The target was L-asparaginase/GlutRNAGln amidotransferase subunit D from Campylobacterales, possibly a single domain of it.

Target sequence: MKILFINTGGTFNKIYNKINGKLVVPKSDEVLKKVLNSTGGNFESEIVGTIYKDSLEMTEEDREKIFDILLDTDTKNVVIIHGTDTIKETAEYLSDKIFGKRIVLVGAMKPILFDSIDGSLNLGVALGFLQSEPFDGIYISMSGLVSPFNKIEKDRKAGIFKSI

Starting minibinder sequence: SLFEELMEELLEAVDEAKSMSAEDVRKLQRRLYKKFFKRAKGKISSAEFRQVAQSLHELFEAALAQAEEREAAAQ

In silico complex, binder last:
């Protein structure tokens, strides 16, 4: 199974910047690579880093960059690392434009470097889901769930994603 | 209308694909997809573009399957 990882930023990637005292999204795929190293190379993977923003800062032009990457690949199985606040907006944007692929958007409520369990679990669920050869579509993997993007949402009071 | 122009161009491209290799069908599909998105952006509704994109996908999946069948039969 070959999987394309599109790394866009979000909390999953965040590091602490000791100069300004803030959590920042680095222009780097190293956090994602660290999580994927635990798979031991059991599947063919490719990582394309882009955008590198919090999802609240993403624009339509940023979402178009994701669309362009998807058009340029023959790879059917795709994981998009994305911030949780606008993860559904990106899924909706792609749902009108991309067909014939299995796309799972994955985020984290906490930076991997602070809590490796949350984001790593979400990524692991996405990987297992894709191995089951699901129907083509756009899905979100968060909080132990993997679901069509329009049947899951962030519960901001509970701080998790829930079925709808 | 632009929607009608895109659909006509799609059908012509699918007809041309009937004689192509599987590799060339894939290349044509990607090229056409990019061309249509750039022409349609901001000029037709999201519903209209979804219809074009879905038709492009479905018709080219059929063309690709036929090309693969022809190549398998030639071996």
């Amino acid at each position: 199974m070959k999987i394309l990882f599109i790394n866009t930023g979000g909390t999953f990637n965040k590091i602490y910047n000791k100069i300004n005292g803030k959590l920042v999204v680095p222009k780097s795929d190293e956090v994602l690579k660290k999580v994927l190293n635990s798979t031991g190379g059991n599947f063919e993977s490719e990582i394309v880093g882009t955008i590198y923003k919090d999802s609240l800062e993403m624009t339509e032009e940023d979402r178009e960059k994701i669309f362009d990457i998807l058009l340029d690949t023959d790879t059917k199985n795709v994981v998009i690392i994305h911030g949780t606040d606008t993860i559904k907006e990106t899924a909706e944007y792609l749902s009108d434009k991309i067909f014939g692929k299995r796309i799972v958007l994955v985020g984290a409520m906490k930076p991997i470097l602070f809590d490796s369990i949350d984001g790593s679990l979400n990524l692991g669920v996405a990987l297992g889901f894709l191995q089951s050869e699901p129907f083509d579509g756009i899905y979100i993997s968060m909080s132990g769930l993997v679901s069509p993007f329009n049947k899951i949402e962030k519960d901001r009071k509970a701080g998790i994603f829930k079925s709808i | 209308s632009l929607f009608e122009e895109l659909m006509e161009e799609l059908l012509e491209a699918v007809d041309e694909a009937k004689s192509m290799s599987a590799e060339d069908v894939r290349k044509l599909q990607r090229r056409l997809y990019k061309k249509f998105f750039k022409r349609a952006k901001g000029k037709i509704s999201s519903a209209e573009f979804r219809q074009v994109a879905q038709s492009l996908h479905e018709l080219f999946e059929a063309a690709l399957a036929q090309a693969e069948e022809r190549e398998a039969a030639a071996q």

All structures were computed, and every gain, loss or preservation of binding was predicted rather than measured.

The first variant, K34R, ranked about level with its parent, the starting design, and was not kept. In the binder's second helix, K34 lay against target L71 and formed a salt bridge with D72. Arginine preserved both contacts and also reached target D68, without evident benefit.

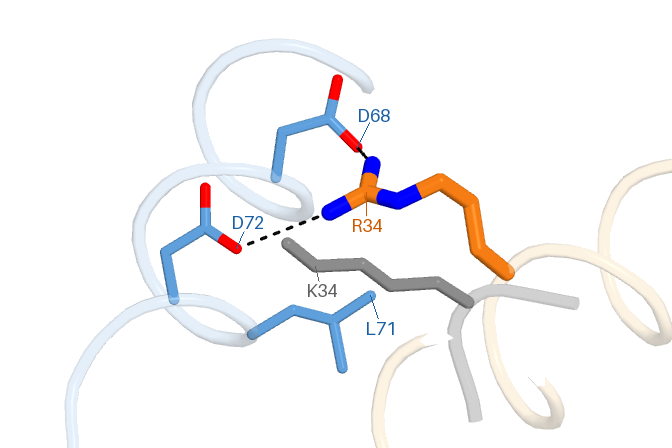
Binder K34R near target D68, L71 and D72, with the old side chain gray, the new one orange and target residues blue. Only one of the repeated predictions is pictured each time, with dashes for its possible hydrogen bonds; only those that persist from model to model count as bonds in the text.

A53N, in the binder's third helix, was predicted to be tolerated but no better, leaving the parent unchanged. Alanine touched target F99, while asparagine also met K97 and hydrogen-bonded to the D96 backbone. Binder K41 gained a salt bridge with target E60, but binder Y33 lost its hydrogen bond to the target K97 backbone, so the changes may have cancelled.

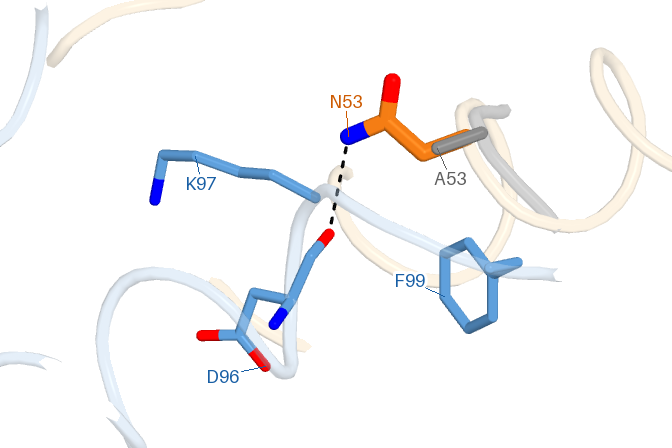
Binder A53N with target D96, K97 and F99.

With F37M and R50Q together, the modelled interface deteriorated. Binder F37 had rested against target E64, F67 and K97, and binder R50 had formed a salt bridge with target D96. The variant could not be placed reliably, and the loss of the ring, the charge or both may have been responsible.

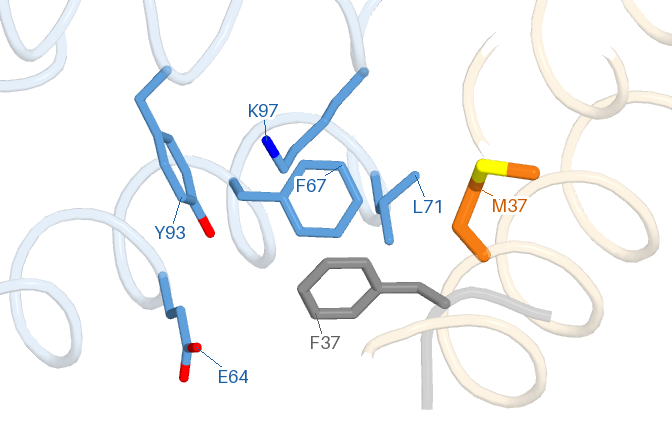
Binder F37M with target E64, F67, L71, Y93 and K97.

The variant combining K34N and A53S ranked far lower. Asparagine removed the charge that had paired with target D72, and serine put a hydroxyl where alanine had met target F99. No dependable binding mode emerged, and the effects of the two substitutions could not be separated.

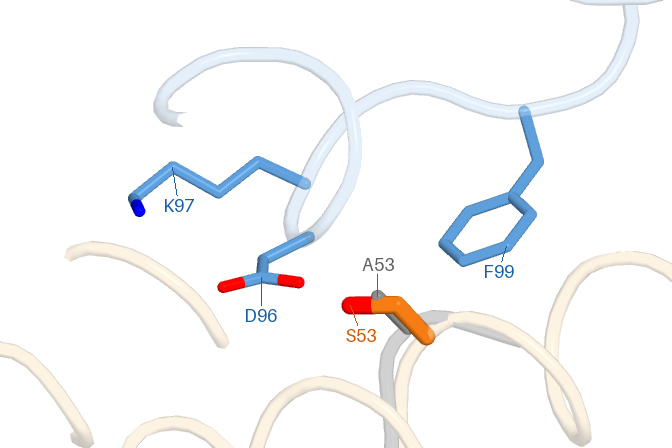
Binder A53S with target D96, K97 and F99.

R50F alone was predicted to be severely damaging. The binder's arginine had lain along target D96 and paired with its carboxylate. The variant's placement was uncertain, but a rigid, nonpolar ring plausibly made a poor neighbor for that acidic residue.

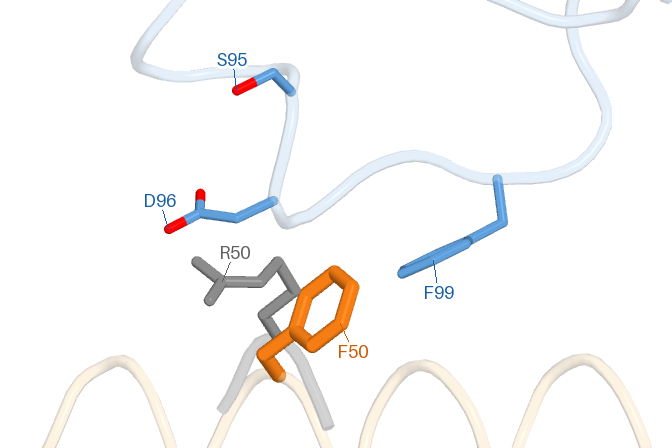
Binder R50F with target S95, D96 and F99.

Q54K improved the modelled interface, and this variant became the parent. In the binder's third helix, glutamine and lysine both contacted target F99, so the contacts did not explain the gain. Lysine's longer aliphatic stretch may have suited the ring, or its charge the acidic residues in the region.

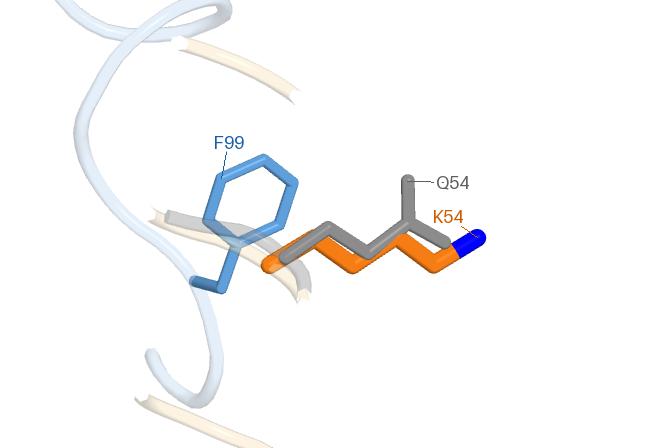
Binder Q54K with target F99.

Introducing R30Y and F49Y gave what was expected to be a much weaker binder. The first substitution removed the charge behind a salt bridge with target D74, and the second added a hydroxyl to the ring lying against target K97. With no reliable model of the complex, neither could be singled out.

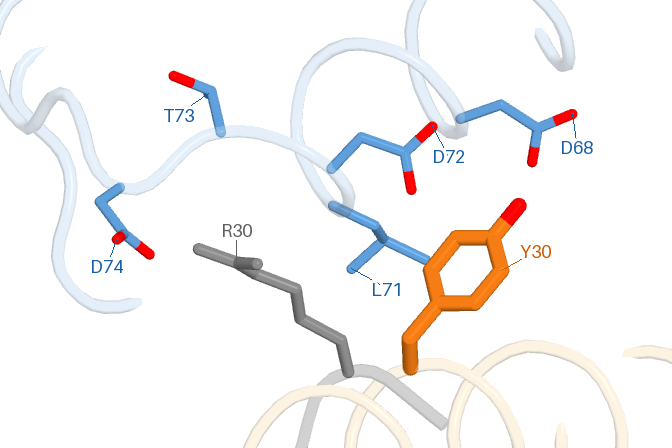
Binder R30Y with target D68, L71, D72, T73 and D74.

F49R ranked lower than the parent. This third-helix position traded its contact with target K97 for a salt bridge with D96. Binder K41 gained a bridge to target E60, but binder R50 and K34 lost theirs to D96 and D72. The new arginine may have competed with R50 while giving up useful nonpolar contact with the stem of the target lysine.

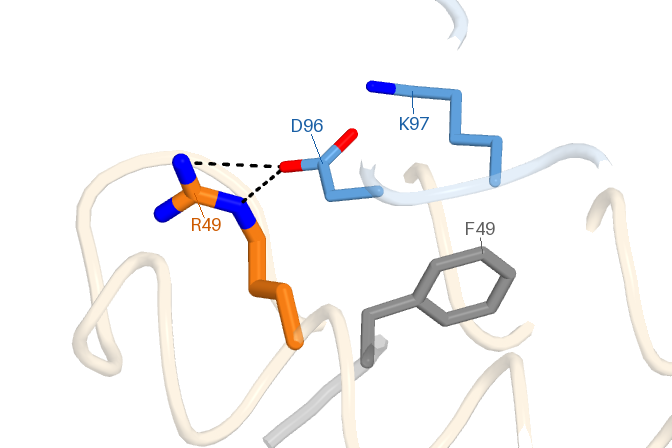
Binder F49R with target D96 and K97.

The modelled interface deteriorated sharply when R50K was paired with H57Q. In the parent, binder R50 touched target D96 and F99, forming a salt bridge with the former, and binder H57 lay against target F99 and G100. The variant kept the positive charge but lost the histidine ring. Its position on the target was unresolved, as was each substitution's share of the loss.

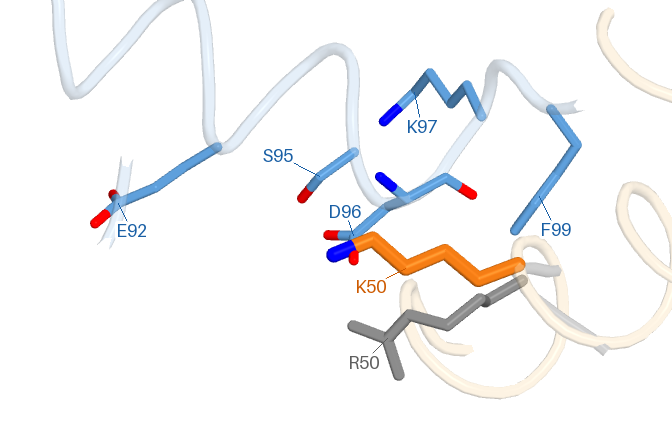
Binder R50K with target E92, S95, D96, K97 and F99, the variant superimposed on the parent's pose.

R30K and F37W, both in the binder's second helix, were jointly predicted to be advantageous and were carried forward. K30 maintained the salt bridge with target D74 and added a hydrogen bond to the D72 backbone. W37 stayed against target F67 and K97 and hydrogen-bonded to E64, which phenylalanine could only touch. Either new bond could have contributed.

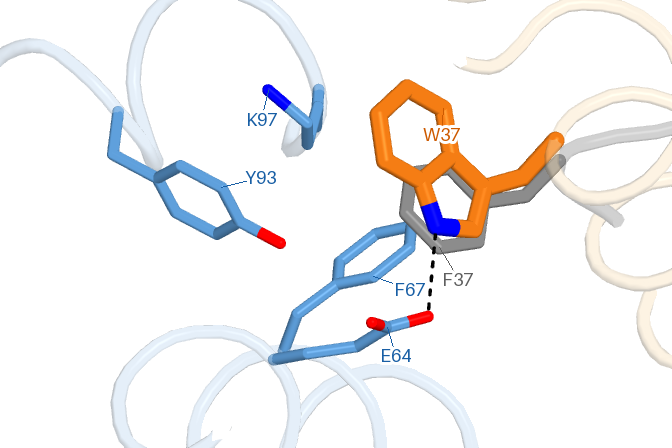
Binder F37W with target E64, F67, Y93 and K97.

A variant carrying E48Q and F49R ranked far below this parent. Binder position 48 made no persistent target contact in either form, while R49 again exchanged target K97 for a salt bridge with D96. Binder K34 and K41 gained bridges to target D68 and E60. However, binder K30 lost its bridge to target D74, and binder Y33 lost both its contact with target F67 and its bond to the K97 backbone. The new ion pairs apparently did not compensate.

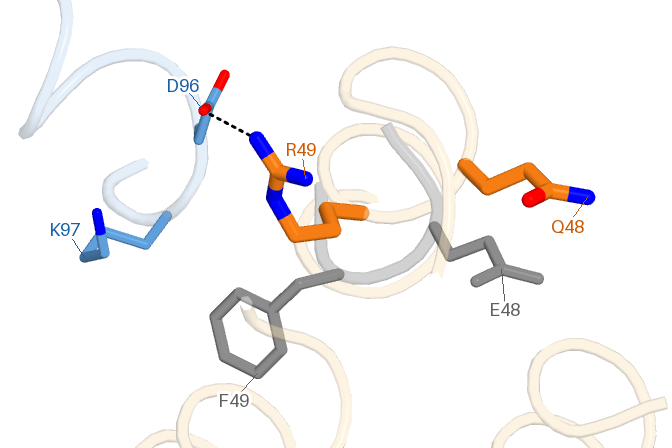
Binder F49R and E48Q with target D96 and K97.

Y33L with R50K was expected to give a stronger binder, and the pair entered the parent. In the second helix, leucine preserved tyrosine's contacts with target F67 and L71 but gave up K97, including the backbone hydrogen bond. Binder K50 still lay against target D96 and F99 without the salt bridge, and binder K34 lost its bridge to target D72. These losses did not explain the gain, although leucine may have fitted the hydrophobic patch better. The acceptance of K50 here cast suspicion on H57Q in the earlier pairing, albeit in a different background.

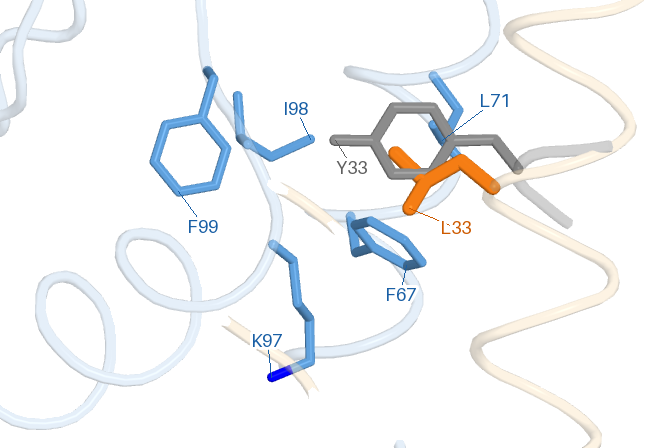
Binder Y33L with target F67, L71, K97, I98 and F99.

On this parent, F49R alone was predicted to be highly damaging. Arginine once more left target K97 to pair with D96. Binder K41 gained a bridge to target E60, binder K30 shifted from target D74 to L71 and D72, and binder W37 lost its E64 hydrogen bond and F67 contact. Across the three backgrounds, the phenylalanine appeared to help hold the rest of the interface in position.

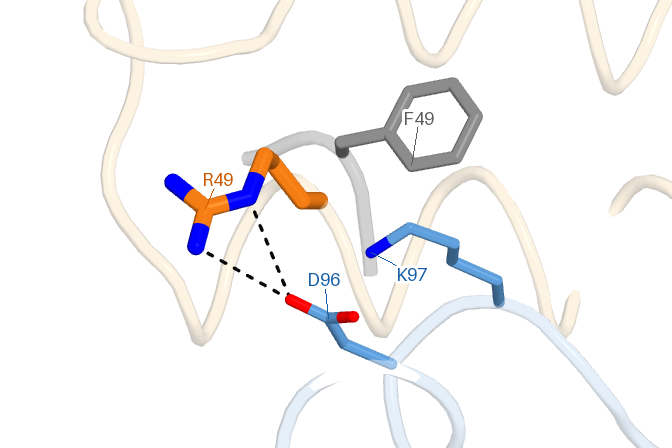
Binder F49R with target D96 and K97.

Combining K41L and K50G lowered the ranking. In the binder loop, leucine touched target E64 but could not reproduce the salt bridge of K41. G50 only grazed target D96 and K97 and no longer reached F99. Binder K34 regained its bridge to target D72, while binder W37 moved its hydrogen bond from target E64 to D68 and lost K97, and binder L33 lost target F67. The missing charges or glycine's poor helix propensity may have contributed.

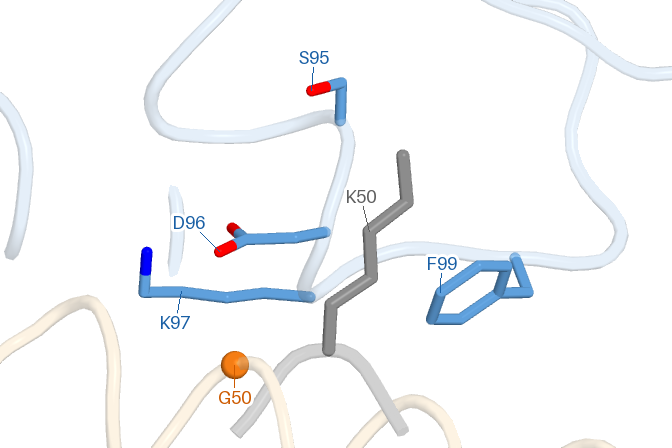
Binder K50G with target S95, D96, K97 and F99.

K50S was expected to be a weaker binder than the parent. Serine still met target D96 but fell short of F99. Binder W37 lost its hydrogen bond to target E64, although binder S46, K41 and K30 made new contacts with target D96, E60 and L71, respectively. The result suggested that position 50 benefited from length, positive charge or both.

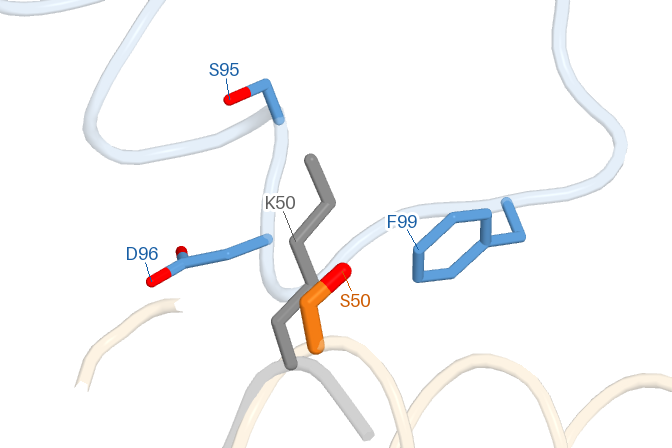
Binder K50S with target S95, D96 and F99.

L33V together with K54P caused a large deterioration of the modelled interface, leaving no trustworthy placement. Valine shortened the side chain that had reached target F67 and L71, and proline replaced the lysine beside target F99. Proline could well have disrupted the binder's third helix, but its effect was not isolated.

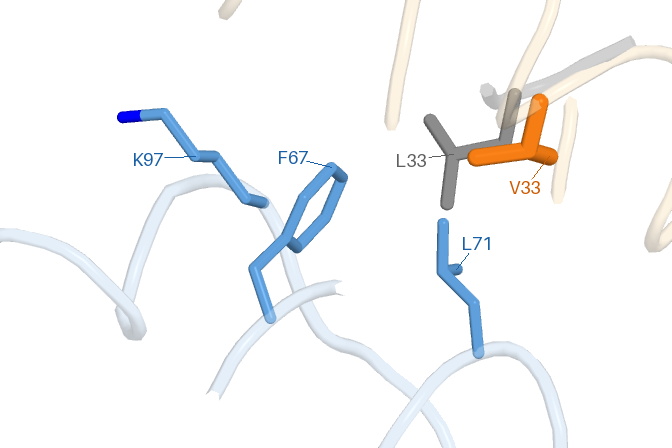
Binder L33V with target F67, L71 and K97.

The L33K and K34V variant ranked lower. Both new side chains only brushed target L71, and position 33 lost F67. Binder K30 exchanged its bridge to target D74 for contacts with D72, binder A53 lost target K97, and binder S46 gained a hydrogen bond to target D96. Poorer coverage of the hydrophobic patch was a plausible cause.

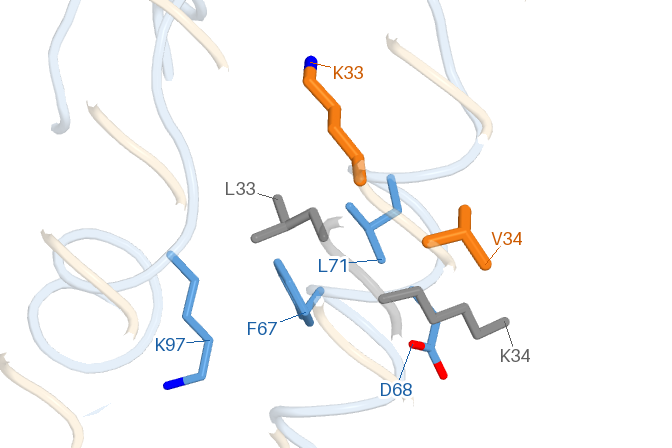
Binder L33K and K34V with target F67, D68, L71 and K97.

W37H was predicted to be advantageous and was retained. Tryptophan had hydrogen-bonded to target E64 and contacted F67, Y93 and K97. Histidine lay against E64, F67 and K97, without the hydrogen bond or the Y93 contact. The contacts offered no clear explanation, although a smaller polar ring may have sat more easily between the charged target residues.

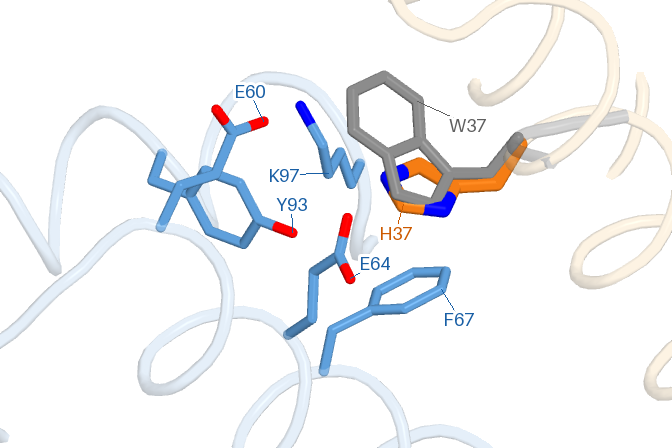
Binder W37H with target E60, E64, F67, Y93 and K97.

This variant was the best overall. It carried R30K, Y33L, F37H, R50K and Q54K, ranked far higher than the starting design and had a confidently predicted interface.

Final sequence: SLFEELMEELLEAVDEAKSMSAEDVRKLQKRLLKKFHKRAKGKISSAEFKQVAKSLHELFEAALAQAEEREAAAQ

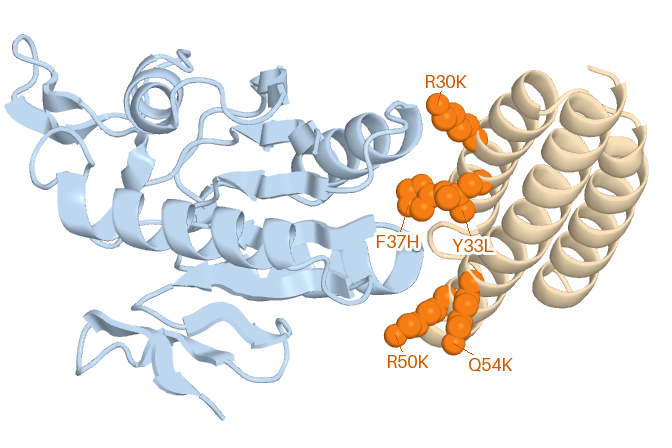
The final complex, with the target pale blue, the binder pale orange and side chains differing from the start as orange spheres.

The predictions favored a binder that covered the target's F67 and L71 patch and its K97 and F99 region, with positive charges beside the surrounding acids. In the binder's second helix, this meant leucine at 33 against F67 and L71, a long basic side chain at 34 over L71, and a ring at 37 against E64, F67 and K97, where histidine ranked above tryptophan. Binder K30 and K41 supplied salt bridges to target D74 and E64. In the third helix, the favored arrangement placed phenylalanine at 49 against target K97 and a long basic residue at 50 across D96 and F99. Alanine at 53 (or the tolerated asparagine), lysine at 54 and histidine at 57 completed the contact with F99. Support for K30, L33, K41 and H57 came only from paired substitutions.

The predictions disfavored arginine at binder position 49 and serine or phenylalanine at 50. Less certainly, they argued against proline or glycine in the third helix and against shortening the side chains at 33 and 34. Extra salt bridges did not by themselves raise the ranking, and variants that gained them while losing nonpolar contact with target F67 or K97 ranked lower.